Nanobody swaps against Bordetella bronchiseptica SSB

The target is the SSB domain of the single-stranded DNA-binding protein from Bordetella bronchiseptica. The site spans a pair of strands, the loop joining them and a neighbouring helix.

Target sequence: VNKVILVGNLGRDPEVRYSPDGAAICNVSIATTSQWKDKASGERREETEWHRVVMYNRLAEIAGEYLKKGRSVYIEGRLKTRKWQDKDTGADRYSTEIVADQMQMLG

Starting nanobody (VHH): QLQLVESGGGLVQAGGSLRLSCTASGSADNMGWFRQGPGKEREFVAVILRSAGRAYYVDSVKGRFTISRDNAKNTLYLQMNSLKSEDTAVYYCAAMEYEGNYLDTYWGKGTRVTVSS

Numbering is sequential along each chain, with no antibody scheme applied. At the start, binder Phe44, Val47 and Tyr56 gather around target Tyr18, while binder Asn30, Leu49, Arg54 and Tyr98 face the helix carrying target Glu61 and Glu65. All structures and binding outcomes here are computed, not measured.

Design 1. With p.Asn30Ser + p.Ala52Gly + p.Arg54Thr, the starting nanobody is predicted to be far outperformed. Binder Ser30 keeps the hydrogen bond to target Glu61, and Gly52 gives up a marginal contact with target Glu65. Binder Thr54 trades arginine's bond to the target Gly64 backbone for one to Glu65, which also gains a hydrogen bond from binder Ser51 and packing from Leu49. Smaller side chains may let this loop settle against the helix, though no single swap can be credited. All three carry forward as the running best.

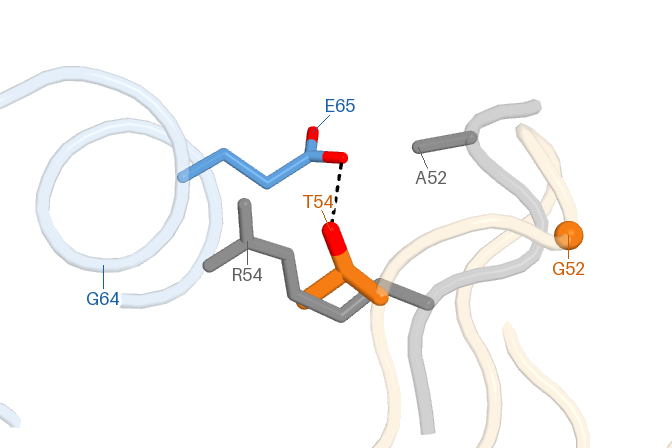
Binder p.Arg54Thr + p.Ala52Gly beside target Gly64 and Glu65, with old side chains gray, new ones orange and target residues blue. Here and below, any dashes link polar atoms that lie close in one sampled model; only those that persist from model to model count as bonds in the text.

Design 2. Given p.Leu103Tyr, the variant is expected to bind about as well as the running best. The ring keeps leucine's contacts with target Ala23 and Asn57 and extends to Asp21 and Gly22. However, binder Tyr98 loses its hydrogen bond to target Glu61, and binder Asn101 loses bonds to the target backbone. Gains and losses may cancel, and Leu103 stays.

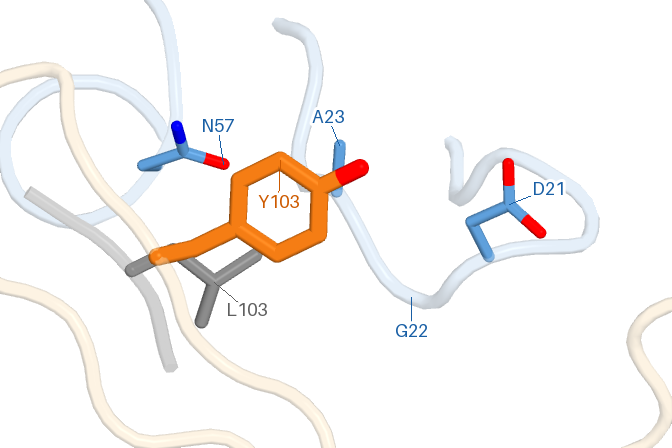
Binder p.Leu103Tyr with target Asp21, Gly22, Ala23 and Asn57.

Design 3. Assuming the binder acquires p.Asp104Asn, the modelled complex is about as stable as before. Neither side chain makes lasting contact with the target, which probably explains why removing the charge matters little. The swap is not kept.

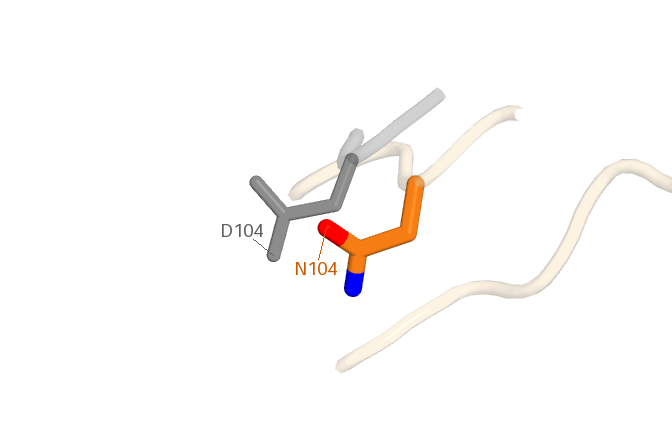
Binder p.Asp104Asn, with no target residue near enough to draw.

Design 4. After p.Ser51His + p.Thr54Arg, predicted affinity is essentially unchanged. Binder His51 bonds to target Glu65 through its own backbone. Binder Arg54 bonds to the backbone of target Gly64, Glu65 and Leu67, but brings its positive charge near target Lys68. That repulsion, and a lost salt bridge between binder Arg42 and target Asp21, may offset the new bonds. Design 1 remains the running best.

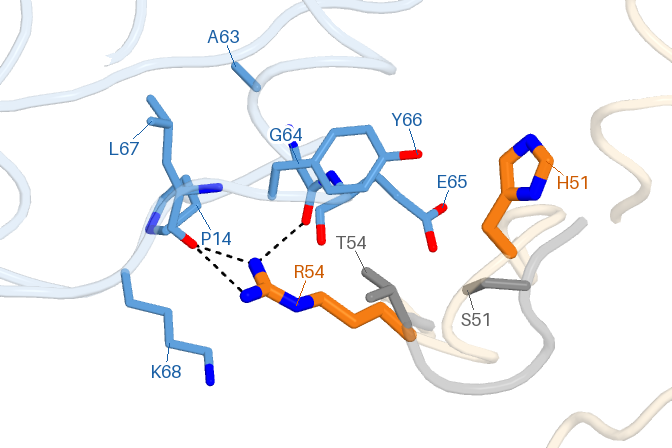
Binder p.Ser51His + p.Thr54Arg near target Gly64, Glu65, Tyr66, Leu67 and Lys68, with the old binder overlaid on the new pose.

Design 5. Predicted effect on affinity, p.Tyr56Phe + p.Glu97Asn: beneficial. Binder Phe56 still lies against target Val16 and Tyr18 and now also meets Glu61 and Gly64. Binder Phe34 and Met96 join the packing around target Tyr18. Losing the hydroxyl plausibly lets the ring fit between strand and helix. Binder position 97 has no stable target contact before or after, but an indirect contribution cannot be excluded. Both swaps enter the running best.

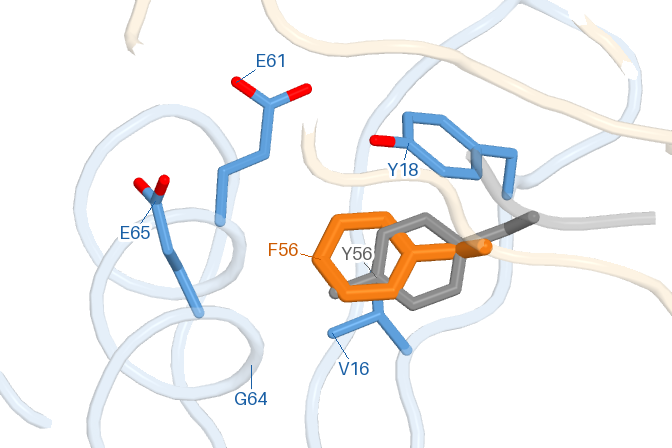
Binder p.Tyr56Phe among target Val16, Tyr18, Glu61, Gly64 and Glu65.

Design 6. The p.Ser51His + p.Phe56Met + p.Tyr98Arg variant is predicted to bind far more weakly than the running best. No reliable binding arrangement emerges, so new contacts cannot be read. The swaps remove two interface rings, including binder Tyr98, which lay across target Asn57, Arg58 and Glu61. Since His51 is tolerated in design 4, the lost rings are the likelier cause. Nothing is kept.

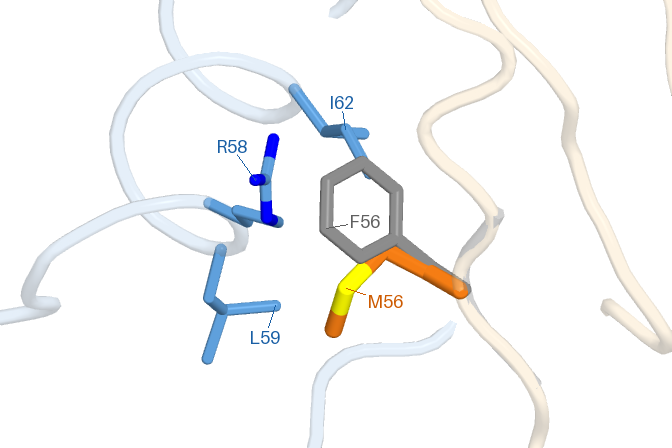
Binder p.Phe56Met with target Arg58, Leu59 and Ile62, the old binder overlaid on the new pose.

Design 7. If p.Ser30His + p.Val47Tyr + p.Thr54Lys goes ahead, the running best is predicted to remain much the better binder. The variant cannot be placed on the target with confidence. The three original side chains are small and meet target Glu61, Tyr18 and Glu65, respectively, so larger replacements may crowd the interface. The swaps are dropped.

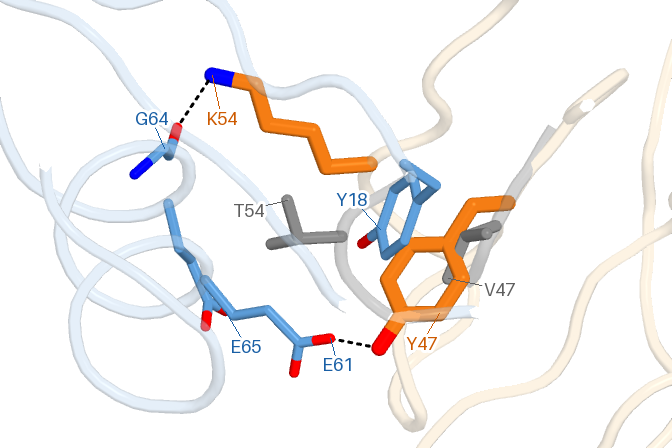
Binder p.Val47Tyr + p.Thr54Lys with target Tyr18, Glu61, Gly64 and Glu65.

Design 8. Given p.Gly53Arg + p.Asp104Ser, the variant is expected to roughly equal the running best. Neither binder position engages the target consistently, before or after, so the shift toward positive charge apparently finds no partner. Design 5 stays the running best.

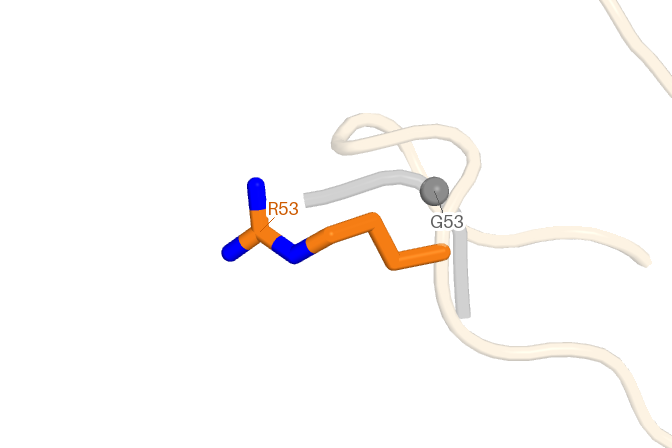
Binder p.Gly53Arg, with no target residue within drawing range.

Design 9. Assuming the binder acquires p.Leu103Arg, the complex is predicted to be slightly more stable. In the running best, leucine touches only target Ala23. Arginine adds packing on target Gly22 and Asn57, and hydrogen bonds to Asn57 and the Asp21 backbone. A long stem tipped with hydrogen-bond donors seems to suit these loops, although binder Thr105 loses its own bond to target Asp21, perhaps limiting the gain. Arg103 joins the running best.

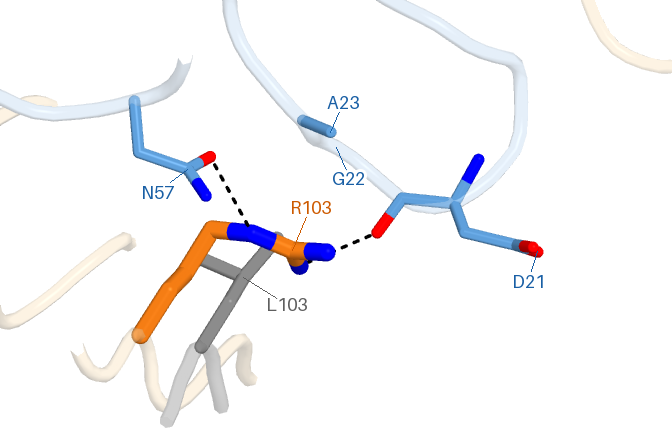
Binder p.Leu103Arg beside target Asp21, Gly22, Ala23 and Asn57.

Design 10. After p.Phe56Arg + p.Tyr98Arg, computed affinity is far lower, and the binding geometry is too uncertain to interpret. Flexible, charged side chains replace the rings that covered target Val16, Tyr18 and part of the helix. As in design 6, lost aromatic packing is a plausible cause, but the two positions cannot be separated. Neither swap is kept.

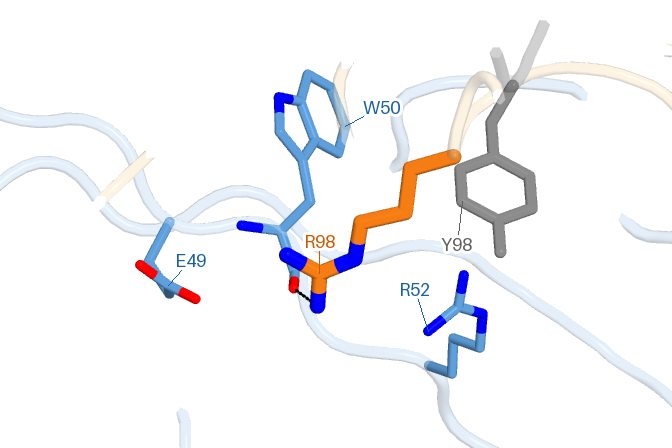
Binder p.Tyr98Arg with target Glu49, Trp50 and Arg52, the old binder overlaid on the new pose.

Design 11. Expected effect on affinity, p.Phe56Tyr + p.Arg103Glu: strongly detrimental. Binder Tyr56 bonds to the target Gly64 backbone but leaves target Tyr18. Binder Glu103 bonds to the target Ala23 backbone, loses arginine's bonds and may be repelled by target Asp21. Hydrogen bonds from binder Thr54 and Tyr98 to the helix glutamates also disappear. The running best is unchanged.

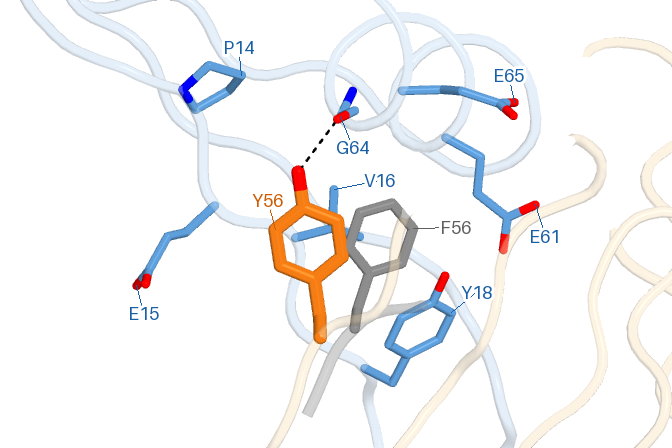
Binder p.Phe56Tyr near target Glu15, Val16, Tyr18 and Gly64.

Design 12. The p.Val47Ile + p.Thr54Asn + p.Phe56Leu variant is expected to show much weaker binding than the running best. Binder Ile47 and Asn54 preserve the contacts with target Tyr18 and Glu65, respectively, but binder Leu56 reaches only target Val16. Binder Ser51 loses its bond to target Glu65, and binder Arg50 approaches the like-charged target Arg58. Thinner packing and repulsion may both contribute. The swaps are set aside.

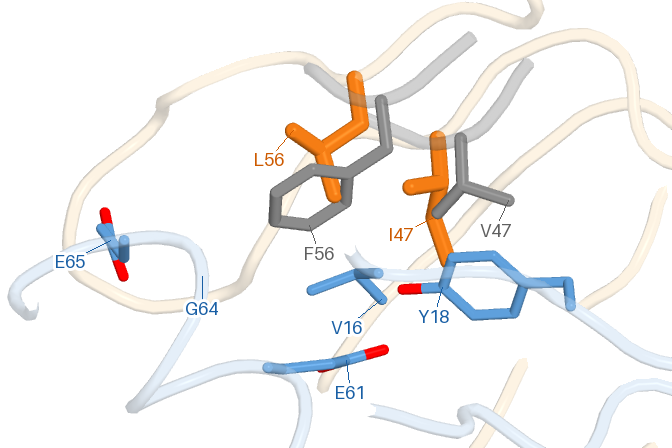
Binder p.Val47Ile + p.Phe56Leu with target Val16, Tyr18, Glu61, Gly64 and Glu65.

Design 13. If p.Leu49Tyr + p.Phe56Tyr + p.Arg103Leu goes ahead, the running best is predicted to stay far ahead. Binder Tyr49 adds a hydrogen bond to target Tyr18, but binder Tyr56 again leaves that ring and bonds to target Gly64. Binder Leu103 retains only target Ala23, and binder Thr54 and Tyr98 lose their bonds to the glutamates. The new hydrogen bonds apparently cannot cover these losses, and nothing carries forward.

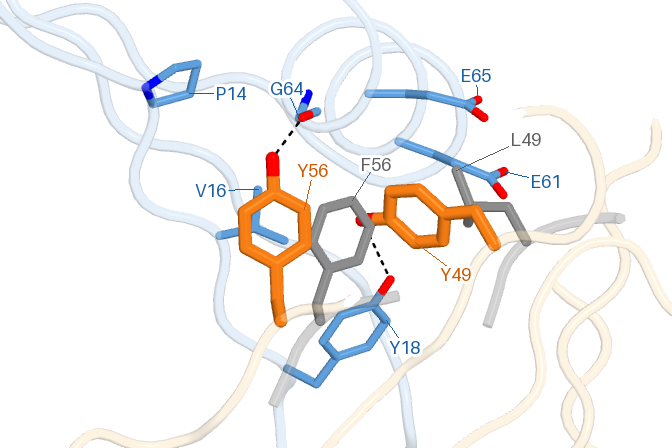
Binder p.Leu49Tyr + p.Phe56Tyr among target Val16, Tyr18, Glu61, Gly64 and Glu65.

Design 14. Given p.Ser30Asn + p.Phe56Tyr, the variant is expected to fall far short of the running best. Binder Asn30 still bonds to target Glu61, while binder Tyr56 keeps target Val16 and Tyr18 but loses Gly64. Binder Phe34 shifts from target Tyr18 to Pro20. Salt bridges also form elsewhere, so the contacts do not readily explain so large a drop. Both swaps are discarded.

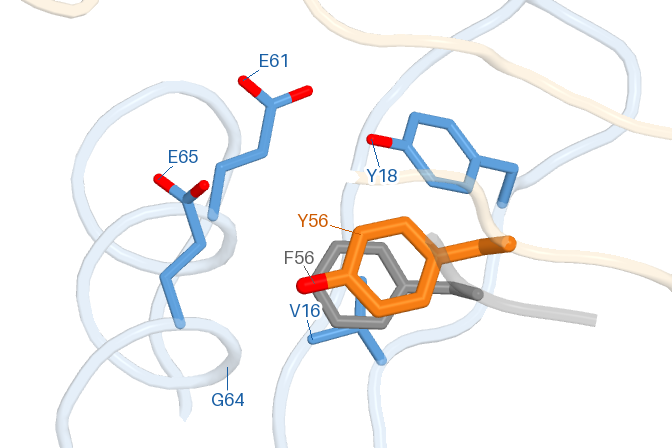
Binder p.Phe56Tyr with target Val16, Tyr18, Glu61, Gly64 and Glu65.

The overall best is design 9, carrying p.Asn30Ser + p.Ala52Gly + p.Arg54Thr + p.Tyr56Phe + p.Glu97Asn + p.Leu103Arg. Its interface is modelled with confidence, and its predicted binding is far better than that of the starting nanobody.

Final sequence: QLQLVESGGGLVQAGGSLRLSCTASGSADSMGWFRQGPGKEREFVAVILRSGGTAFYVDSVKGRFTISRDNAKNTLYLQMNSLKSEDTAVYYCAAMNYEGNYRDTYWGKGTRVTVSS

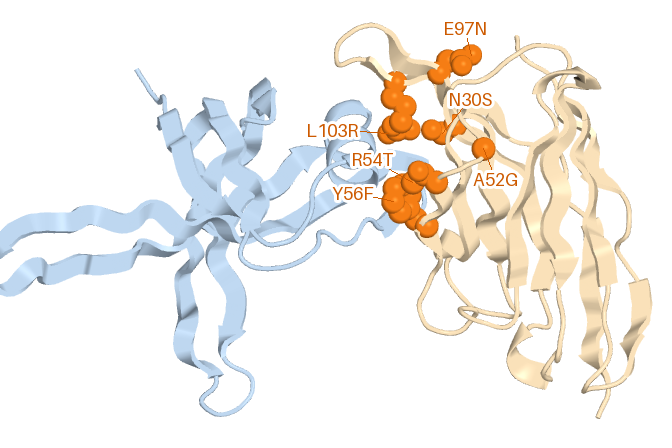
The whole final complex, with the target pale blue, the binder pale orange and side chains that differ from the start as orange spheres.

Against this target, the predictions favor a hydrophobic cradle for target Tyr18, built from binder Phe34, Phe44, Val47, Phe56 and Met96. Phenylalanine appears to suit position 56 best: every design replacing it fares far worse, although each also carries other swaps. Along the helix, the favored binder offers hydroxyl groups, from Ser30 and Tyr98 to target Glu61 and from Ser51 and Thr54 to target Glu65, with binder Leu49 resting against both glutamates. At binder position 103, arginine adds a small predicted gain while reaching target Asp21 and Asn57.

The predictions argue against removing the rings at binder positions 56 and 98 together, enlarging positions 30, 47 and 54 at once and, less certainly, placing an acid at 103. The charge changes tried at binder positions 53 and 104, which lack lasting target contacts, bring no expected benefit.